# A nanobody against a Flavihumibacter 3-hydroxyacyl-ACP dehydratase

Target sequence: MLINDFCTVQNLDNQPGSIKAALHWNSHHAIFEGHFPGQPVVPGVCMLQITKELMELCLARKIALRESGQMKFLQFIDPRITPDVDILISFSQEENGLYTTSATLQKEKVIFFRFTGVFSALQTDEGEI

Starting nanobody: DVQLQESGGGLVQAGGSLRLSCAASGSDGIFFAMGWWRQAPGKEREFVARIGRQGSPDLADSVKGRFTISIDSAENTLALQMNRLKPEDTAVYYCFARRFGRYWGQGTQVTVSS

Backbone model:
Amino acid sequence: MLINDFCTVQNLDNQPGSIKAALHWNSHHAIFEGHFPGQPVVPGVCMLQITKELMELCLARKIALRESGQMKFLQFIDPRITPDVDILISFSQEENGLYTTSATLQKEKVIFFRFTGVFSALQTDEGEI
Amino acid sequence: DVQLQESGGGLVQAGGSLRLSCAASGSDGIFFAMGWWRQAPGKEREFVARIGRQGSPDLADSVKGRFTISIDSAENTLALQMNRLKPEDTAVYYCFARRFGRYWGQGTQVTVSS
């Protein structure tokens, strides 16, 4: 789980169909040693994973990505230059347990990551959530 | 630092009822979820019930229709109403809470006699 390890979550506003927060990078995390030596960059896969993890926490349920529409990595995030970013997640619950979702990571007017897709709810068992 | 304290356990005859409570202290924050797990002697810990802020309660199949989970958000107090208790419900019941970390209570004994 990347939340509380790779980053921390601040200023969480958790409303029906809307999640807003600030992410603070752990700039000393081992991921940055491998990605990349001398120039730390938040991996794009971590941005999607954090989006999923934050949704799972707020829904109190495991989810899986079923469909991706837009997935754009628009600018690199160096945690030393941009130590915090805002995450904005909007979703609507469809029939059959699907969540039509859009998400951005941004700071002021700069957008780093833009995602649209569909998640499905999974059965949650022991040790999950 | 979060602390969870269970209460309401005890001895009850089969077919009877108990209400467990769990009080959270040491945090002003709201939990993403709270729930109950149980462990019988010599068995693995098992899920009983969970309630989140944005979702319906989730209950194990073995307790659906008999147990009801609820939360009083004003007091950060979790409750488990246990009806039509069976001897196989005998266990130590643990309160669980989820913020960014996971927190467990010390447990309360429930014993159902036949």

The site on the target spans helix residues L54 and L57 to L59, nearby strand and loop residues including V9, L12, N14 and R61, and both ends of the chain. Numbering is sequential along each chain, rather than following an antibody scheme.

Every structure and effect described here is computed by modelling, and none is measured. Each step makes one or more swaps in the current lead, the best design so far.

## Step 1: F31I

F31 sits in the binder's CDR1, with unknown contacts because the starting design cannot be placed reliably on the target. Does F31I hurt binding?

Prediction: No, it helps, and F31I is carried forward. The complex now has a credible pose, yet I31 makes no consistent contact with the target. The contacts do not explain the gain, though the smaller side chain may affect the loop's shape.

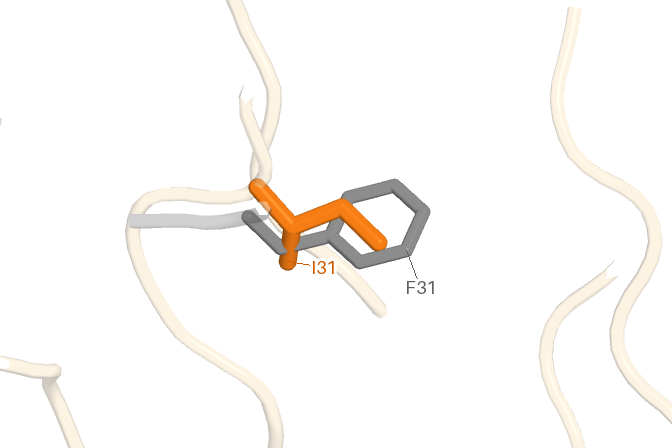
F31I, with no target residue near enough to draw; close-ups show old side chains in gray, new ones in orange and target residues in blue. Only one of the repeated predictions is pictured each time, with dashes for its possible hydrogen bonds; the description keeps to bonds found in a majority of the models.

## Step 2: R102S

R102 in CDR3 hydrogen-bonds to the backbone of target G127 and E128 and rests against E128. Is R102S a help, a hindrance or neither?

Prediction: A large hindrance, so the lead stands. The model can no longer place the binder with confidence. Serine probably lacks the reach, and perhaps the positive charge, to hold the target's acidic tail.

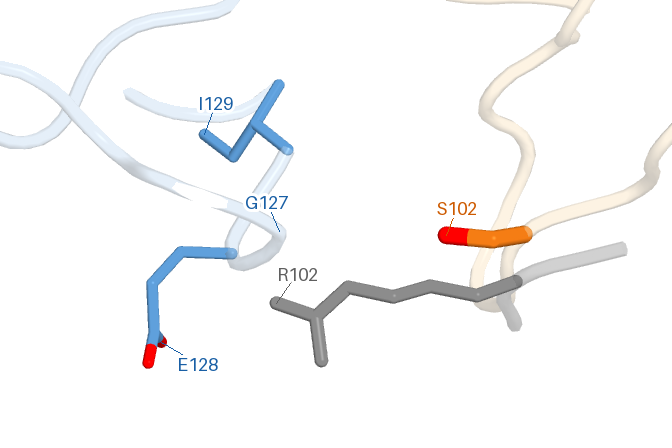
R102S beside target G127, E128 and I129.

## Step 3: S56W+D58N+R99E

In CDR2, S56 and D58 graze target R61, while R99 in CDR3 brushes target L57. Should I expect S56W+D58N+R99E to boost binding?

Prediction: No, expect a decline, and the lead stays. No reliable pose emerges. Removing a negative charge near target R61 could matter, but so could the bulky tryptophan or the charge reversal at binder position 99.

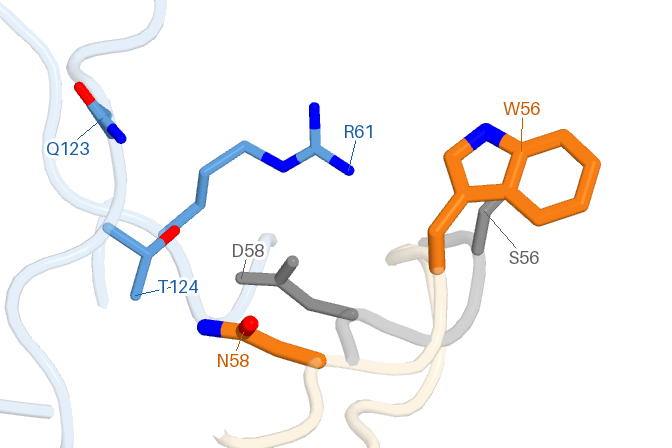
D58N and S56W near target R61, Q123 and T124.

## Step 4: F32L+D58N+R102P

F32 in CDR1 lies against target L12, L57 and C58. Binder D58 skims target R61, and binder R102 bonds to the tail's backbone. Does F32L+D58N+R102P hurt binding?

Prediction: Yes, badly, and the swaps are dropped. The pose becomes uncertain. Leucine may cover the hydrophobic patch less fully, and proline cannot donate hydrogen bonds. Since replacing R102 was costly by itself, this says little about the other two swaps.

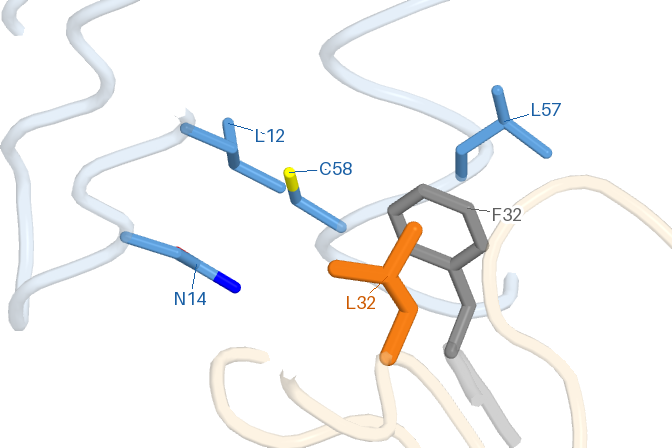
F32L with target L12, N14, L57 and C58.

## Step 5: R50W+F100Y+R102A

R50 in CDR2 bonds to the backbone of target T124 and leans on T124 and I129. F100 in CDR3 nestles against target I3, N4, V9 and L57, while binder R102 holds target G127 and E128. What is the verdict on R50W+F100Y+R102A?

Prediction: A major hindrance, leaving the lead unchanged. The binder finds no dependable position. Two arginines that grip the tail disappear together, which could suffice, so the effect of tyrosine's added hydroxyl remains unknown.

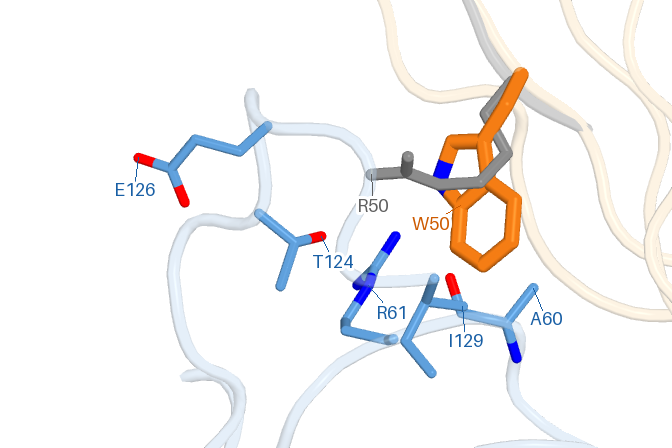
R50W laid onto the earlier design's pose, with target A60, R61, T124, E126 and I129.

## Step 6: I30P+A33S

In CDR1, I30 rests on target L12, and A33 just reaches target A60. Should I expect I30P+A33S to strengthen binding?

Prediction: Yes, a large boost is likely, and this becomes the current lead. P30 keeps the contact with target L12, and S33 lightly touches target L57 and A60.

More changes elsewhere. Binder R50 settles against target A60, and binder R53 meets target N14 and forms a backbone-to-backbone hydrogen bond with target C58. Binder F100 loses touch with target L57. Proline may stiffen CDR1 and help seat the neighboring loop, but neither swap is tried alone.

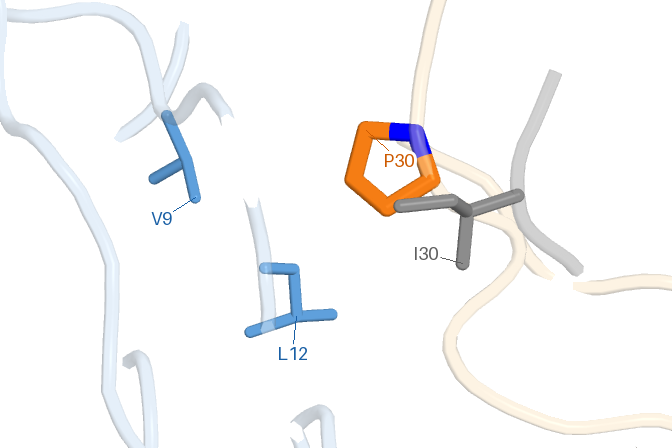
I30P next to target V9 and L12.

## Step 7: S56Y+R102K

In the current lead, binder S56 bonds through its backbone to target R61, and binder R102 only grazes target E128 and I129. Does S56Y+R102K hurt binding?

Prediction: Yes, it hurts, and the lead stands. Y56 lies against target L59, R61 and Q93 but lacks the old backbone bond. K102 bonds to the backbone of target E128, while binder Q54 slips off target N14. The lost contacts may outweigh the new ones, though neither swap can be singled out.

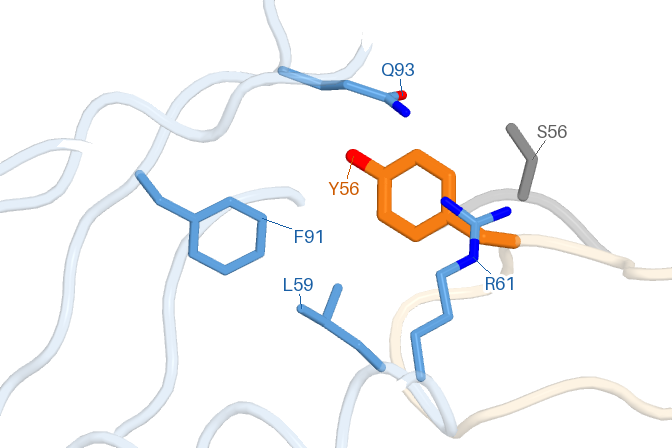
S56Y among target L59, R61, F91 and Q93.

## Step 8: G52A+S56Y+R102K

G52 in CDR2 brushes target C58 and A60. Binder S56 has its backbone bond to target R61, and binder R102 skims the tail. Is G52A+S56Y+R102K a help, a hindrance or neither?

Prediction: Neither, really, so the lead stays. A52 adds a light touch on target L59, Y56 keeps the backbone bond and meets target Q93, and K102 grazes target E128. Binder R53 trades its bond to target C58 for one to the backbone of target N14. Binder Q54 gains target P16 but loses contacts with N14 and S18.

Only G52A separates this design from step 7, so alanine appears to offset that decline, perhaps by steadying CDR2.

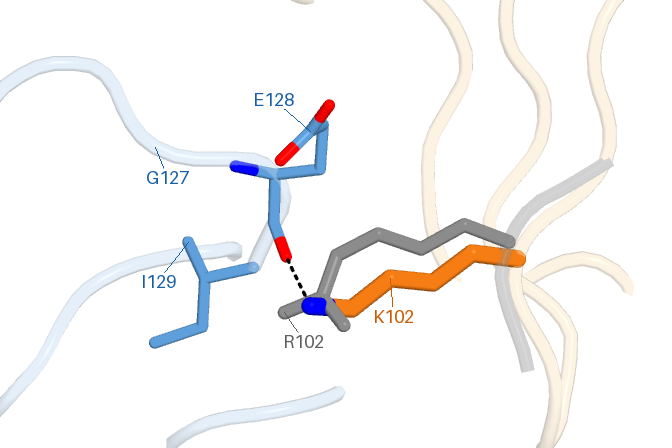
R102K near target G127, E128 and I129.

## Step 9: R50E+F96Y

Binder R50 now bonds to the backbone of target A60 and presses against A60 and I129. F96 in CDR3 also contacts target I129. Should I expect R50E+F96Y to improve binding?

Prediction: No, expect a steep decline, and both swaps are discarded. The model settles on no clear pose. Glutamate cannot donate arginine's hydrogen bonds and may be repelled by the acidic tail, although the hydroxyl on Y96 could also contribute.

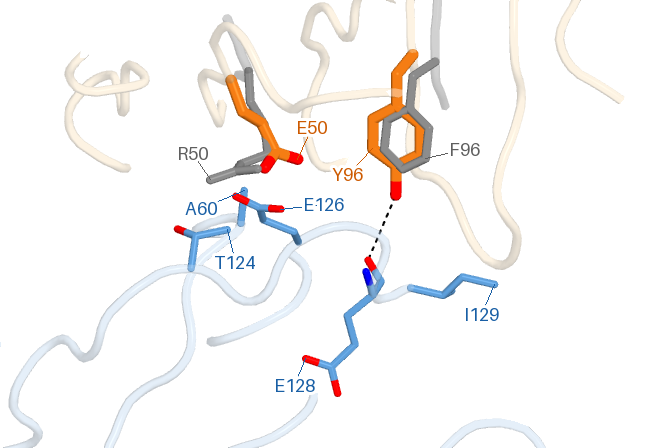
R50E and F96Y with target A60, T124, E126, E128 and I129.

## Step 10: R50Y+G52V+G55T

Within CDR2, R50 engages target A60 and I129, G52 skims target C58 and A60, and G55 skims target L59 and Q93. Does R50Y+G52V+G55T hurt binding?

Prediction: Yes, severely, and the lead is unchanged. The placement is again unreliable. Besides the loss of arginine, two flexible glycines give way to branched side chains, which may crowd the target or distort the loop.

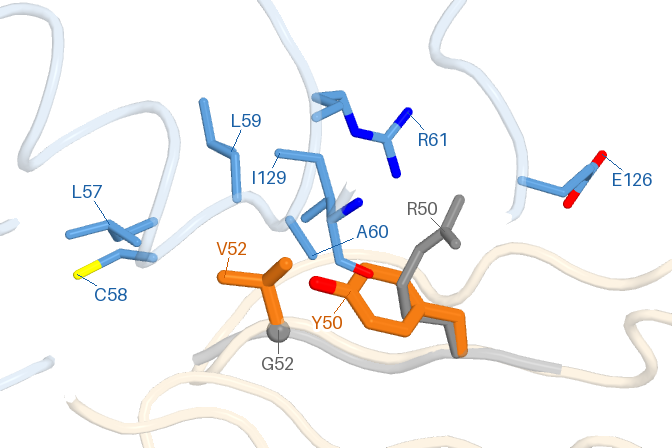
R50Y and G52V laid onto the earlier design's pose, with target L57 to R61, E126 and I129.

## Step 11: G52A+R99F

Binder G52 sits lightly against target C58 and A60, and binder R99 only brushes target L57. What is the verdict on G52A+R99F?

Prediction: A help, making this the current lead. A52 also grazes target L59, while F99 has no lasting contact. Binder W37, R50 and R53 gain hydrogen bonds to the backbone of target E126, D125 and N14, respectively. As in step 8, binder R53 releases target C58, and binder Q54 loses contacts with target N14 and S18.

That recurring shift suggests alanine reseats CDR2, though R99F may share the credit.

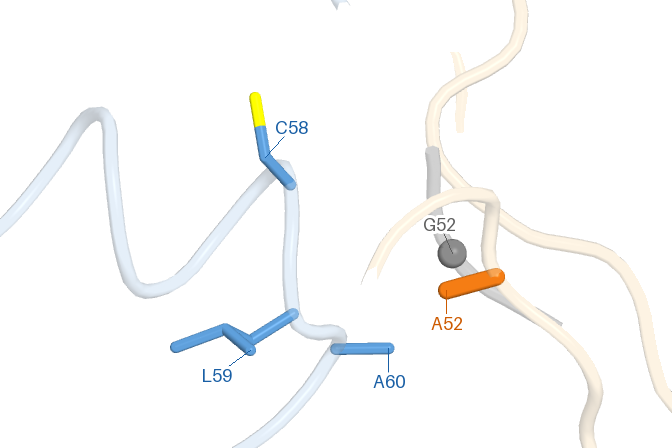
G52A beside target C58, L59 and A60.

## Step 12: R53V+S56Y+G101E

R53 in CDR2 rests on target N14 and hydrogen-bonds to its backbone and to target Q15. Binder S56 has a backbone bond to target R61, while G101 in CDR3 makes no regular contact. Should I expect R53V+S56Y+G101E to boost binding?

Prediction: Yes, a boost is likely, and all three swaps join the current lead. V53 only grazes target N14, Y56 lies on target L59, and E101 remains without a partner. Binder Q54 now nestles against target N14 and Q15 and bonds to the backbone of N14, giving up bonds to that residue's side chain and the backbone of Q15 and G17.

The smaller valine may let Q54 take over from R53, and tyrosine suits an exposed leucine. Still, S56Y also appears in designs that do not improve, so the credit belongs to the combination.

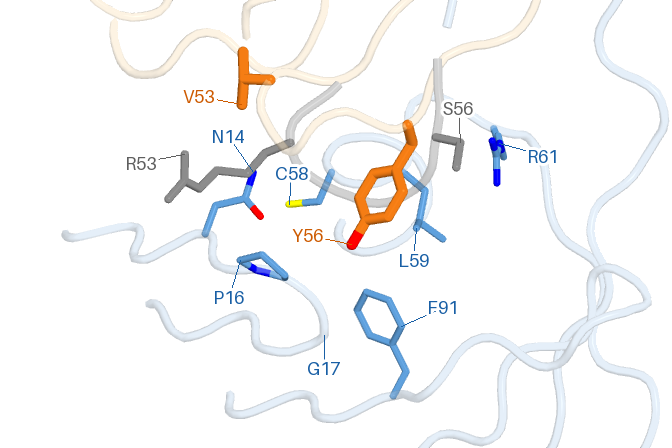
S56Y and R53V with target N14, P16, G17, C58, L59, R61 and F91.

## Step 13: R50Q+D58Q

Binder R50 rests on target A60 and bonds to the backbone of A60 and G127. Binder D58 now lies against target R61 and forms a salt bridge with it. Does R50Q+D58Q hurt binding?

Prediction: Yes, greatly, so the lead stands. Q50 keeps only the bond to target A60, and Q58 merely brushes target A60 and R61. Binder Y56, P57 and F96 lose contacts with target L59, R61 and E128, respectively. Neutral glutamines apparently cannot replace both the link to the tail and the salt bridge.

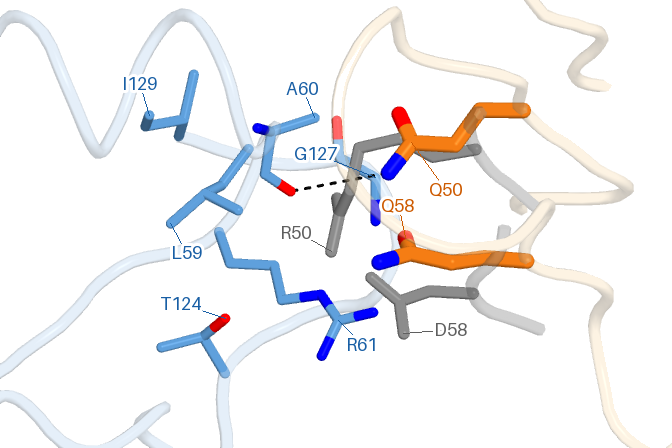
R50Q and D58Q with target L59, A60, R61, T124, G127 and I129.

## Step 14: R98A+F99L

In CDR3, R98 lies against target L57 and I129, while F99 has no consistent partner. Is R98A+F99L a help, a hindrance or neither?

Prediction: A large hindrance, and the lead stays. A98 loses those contacts, and L99 just reaches target L57. Binder R50 lets go of target A60, and binder Q54 shifts its bond from the backbone of target N14 to the side chain. New contacts from binder F32 to target L54 and binder V53 to target N14 do not compensate. Losing the long side chain between helix and tail is the likelier cause, though it is not isolated.

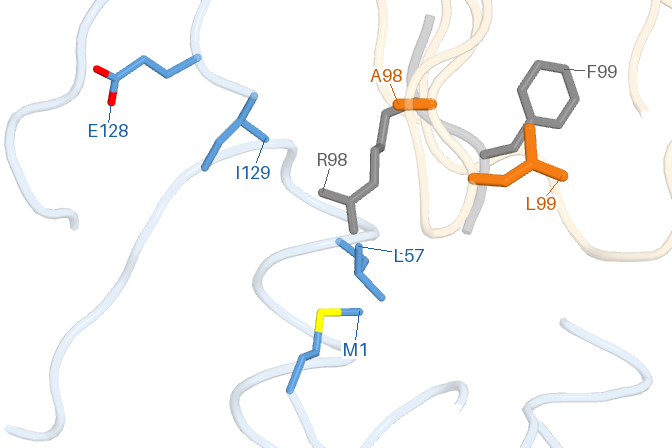
R98A and F99L near target M1, L57, E128 and I129.

## Step 15: R50H+R98F

Binder R50 links the backbone of target A60 and G127, and binder R98 spans target L57 and I129. Should I expect R50H+R98F to boost binding?

Prediction: No, expect a sharp decline, and neither swap is kept. No trustworthy pose remains. Rigid rings probably cannot reproduce the reach and charge of two arginines beside the acidic tail.

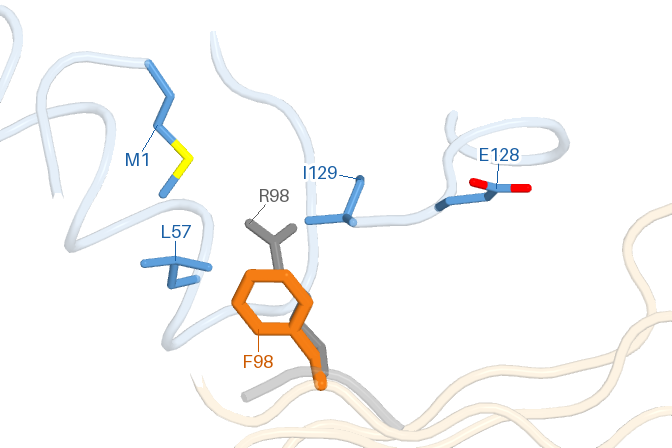
R98F laid onto the earlier design's pose, with target M1, L57, E128 and I129.

## The final design

The best design comes from step 12 and carries I30P+F31I+A33S+G52A+R53V+S56Y+R99F+G101E. Its modelled interface is confident, and it is predicted to bind far better than the start.

Final sequence: DVQLQESGGGLVQAGGSLRLSCAASGSDGPIFSMGWWRQAPGKEREFVARIAVQGYPDLADSVKGRFTISIDSAENTLALQMNRLKPEDTAVYYCFARFFERYWGQGTQVTVSS

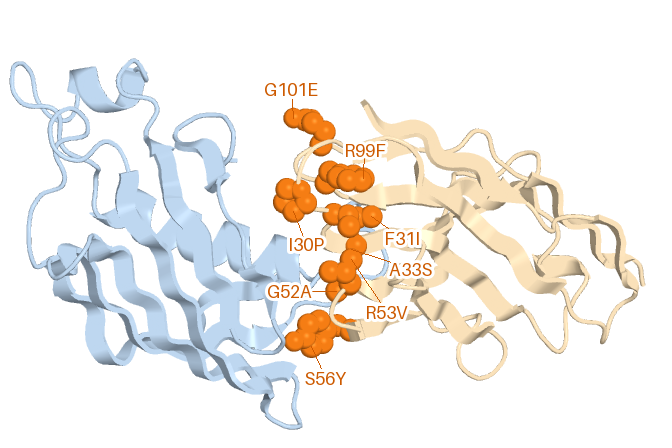
The final complex, with the target in pale blue, the binder in pale orange and side chains that differ from the start as orange spheres.

## What does this target want from a binder?

The predictions favor hydrophobic cover around the target's helix. Binder P30 meets target L12, binder F32 covers target L12, L57 and C58, and binder F100 covers target I3, N4, V9 and L57. Target L59 takes a small alanine at binder position 52 and a tyrosine at 56.

Along the target's acidic tail, they favor long, positive side chains. Binder R50 bonds to the backbone of target A60 and G127, binder R102 bonds to that of target E128, and binder R98 lies across target L57 and I129. The rings of binder F96 and framework W104 flank target E128.

At the edges, the favored design pairs target R61 with the acidic side chain of binder D58 and the backbone of binder P57. The polar binder Q54 fits against target N14 to P16.

The predictions argue against replacing binder R50, R98 or D58, as every design that does so fares worse, though always with other swaps present. Serine at binder position 102 is costly by itself, and even lysine there accompanies no gain. Branched residues at binder positions 52 and 55 are suspect but untested alone.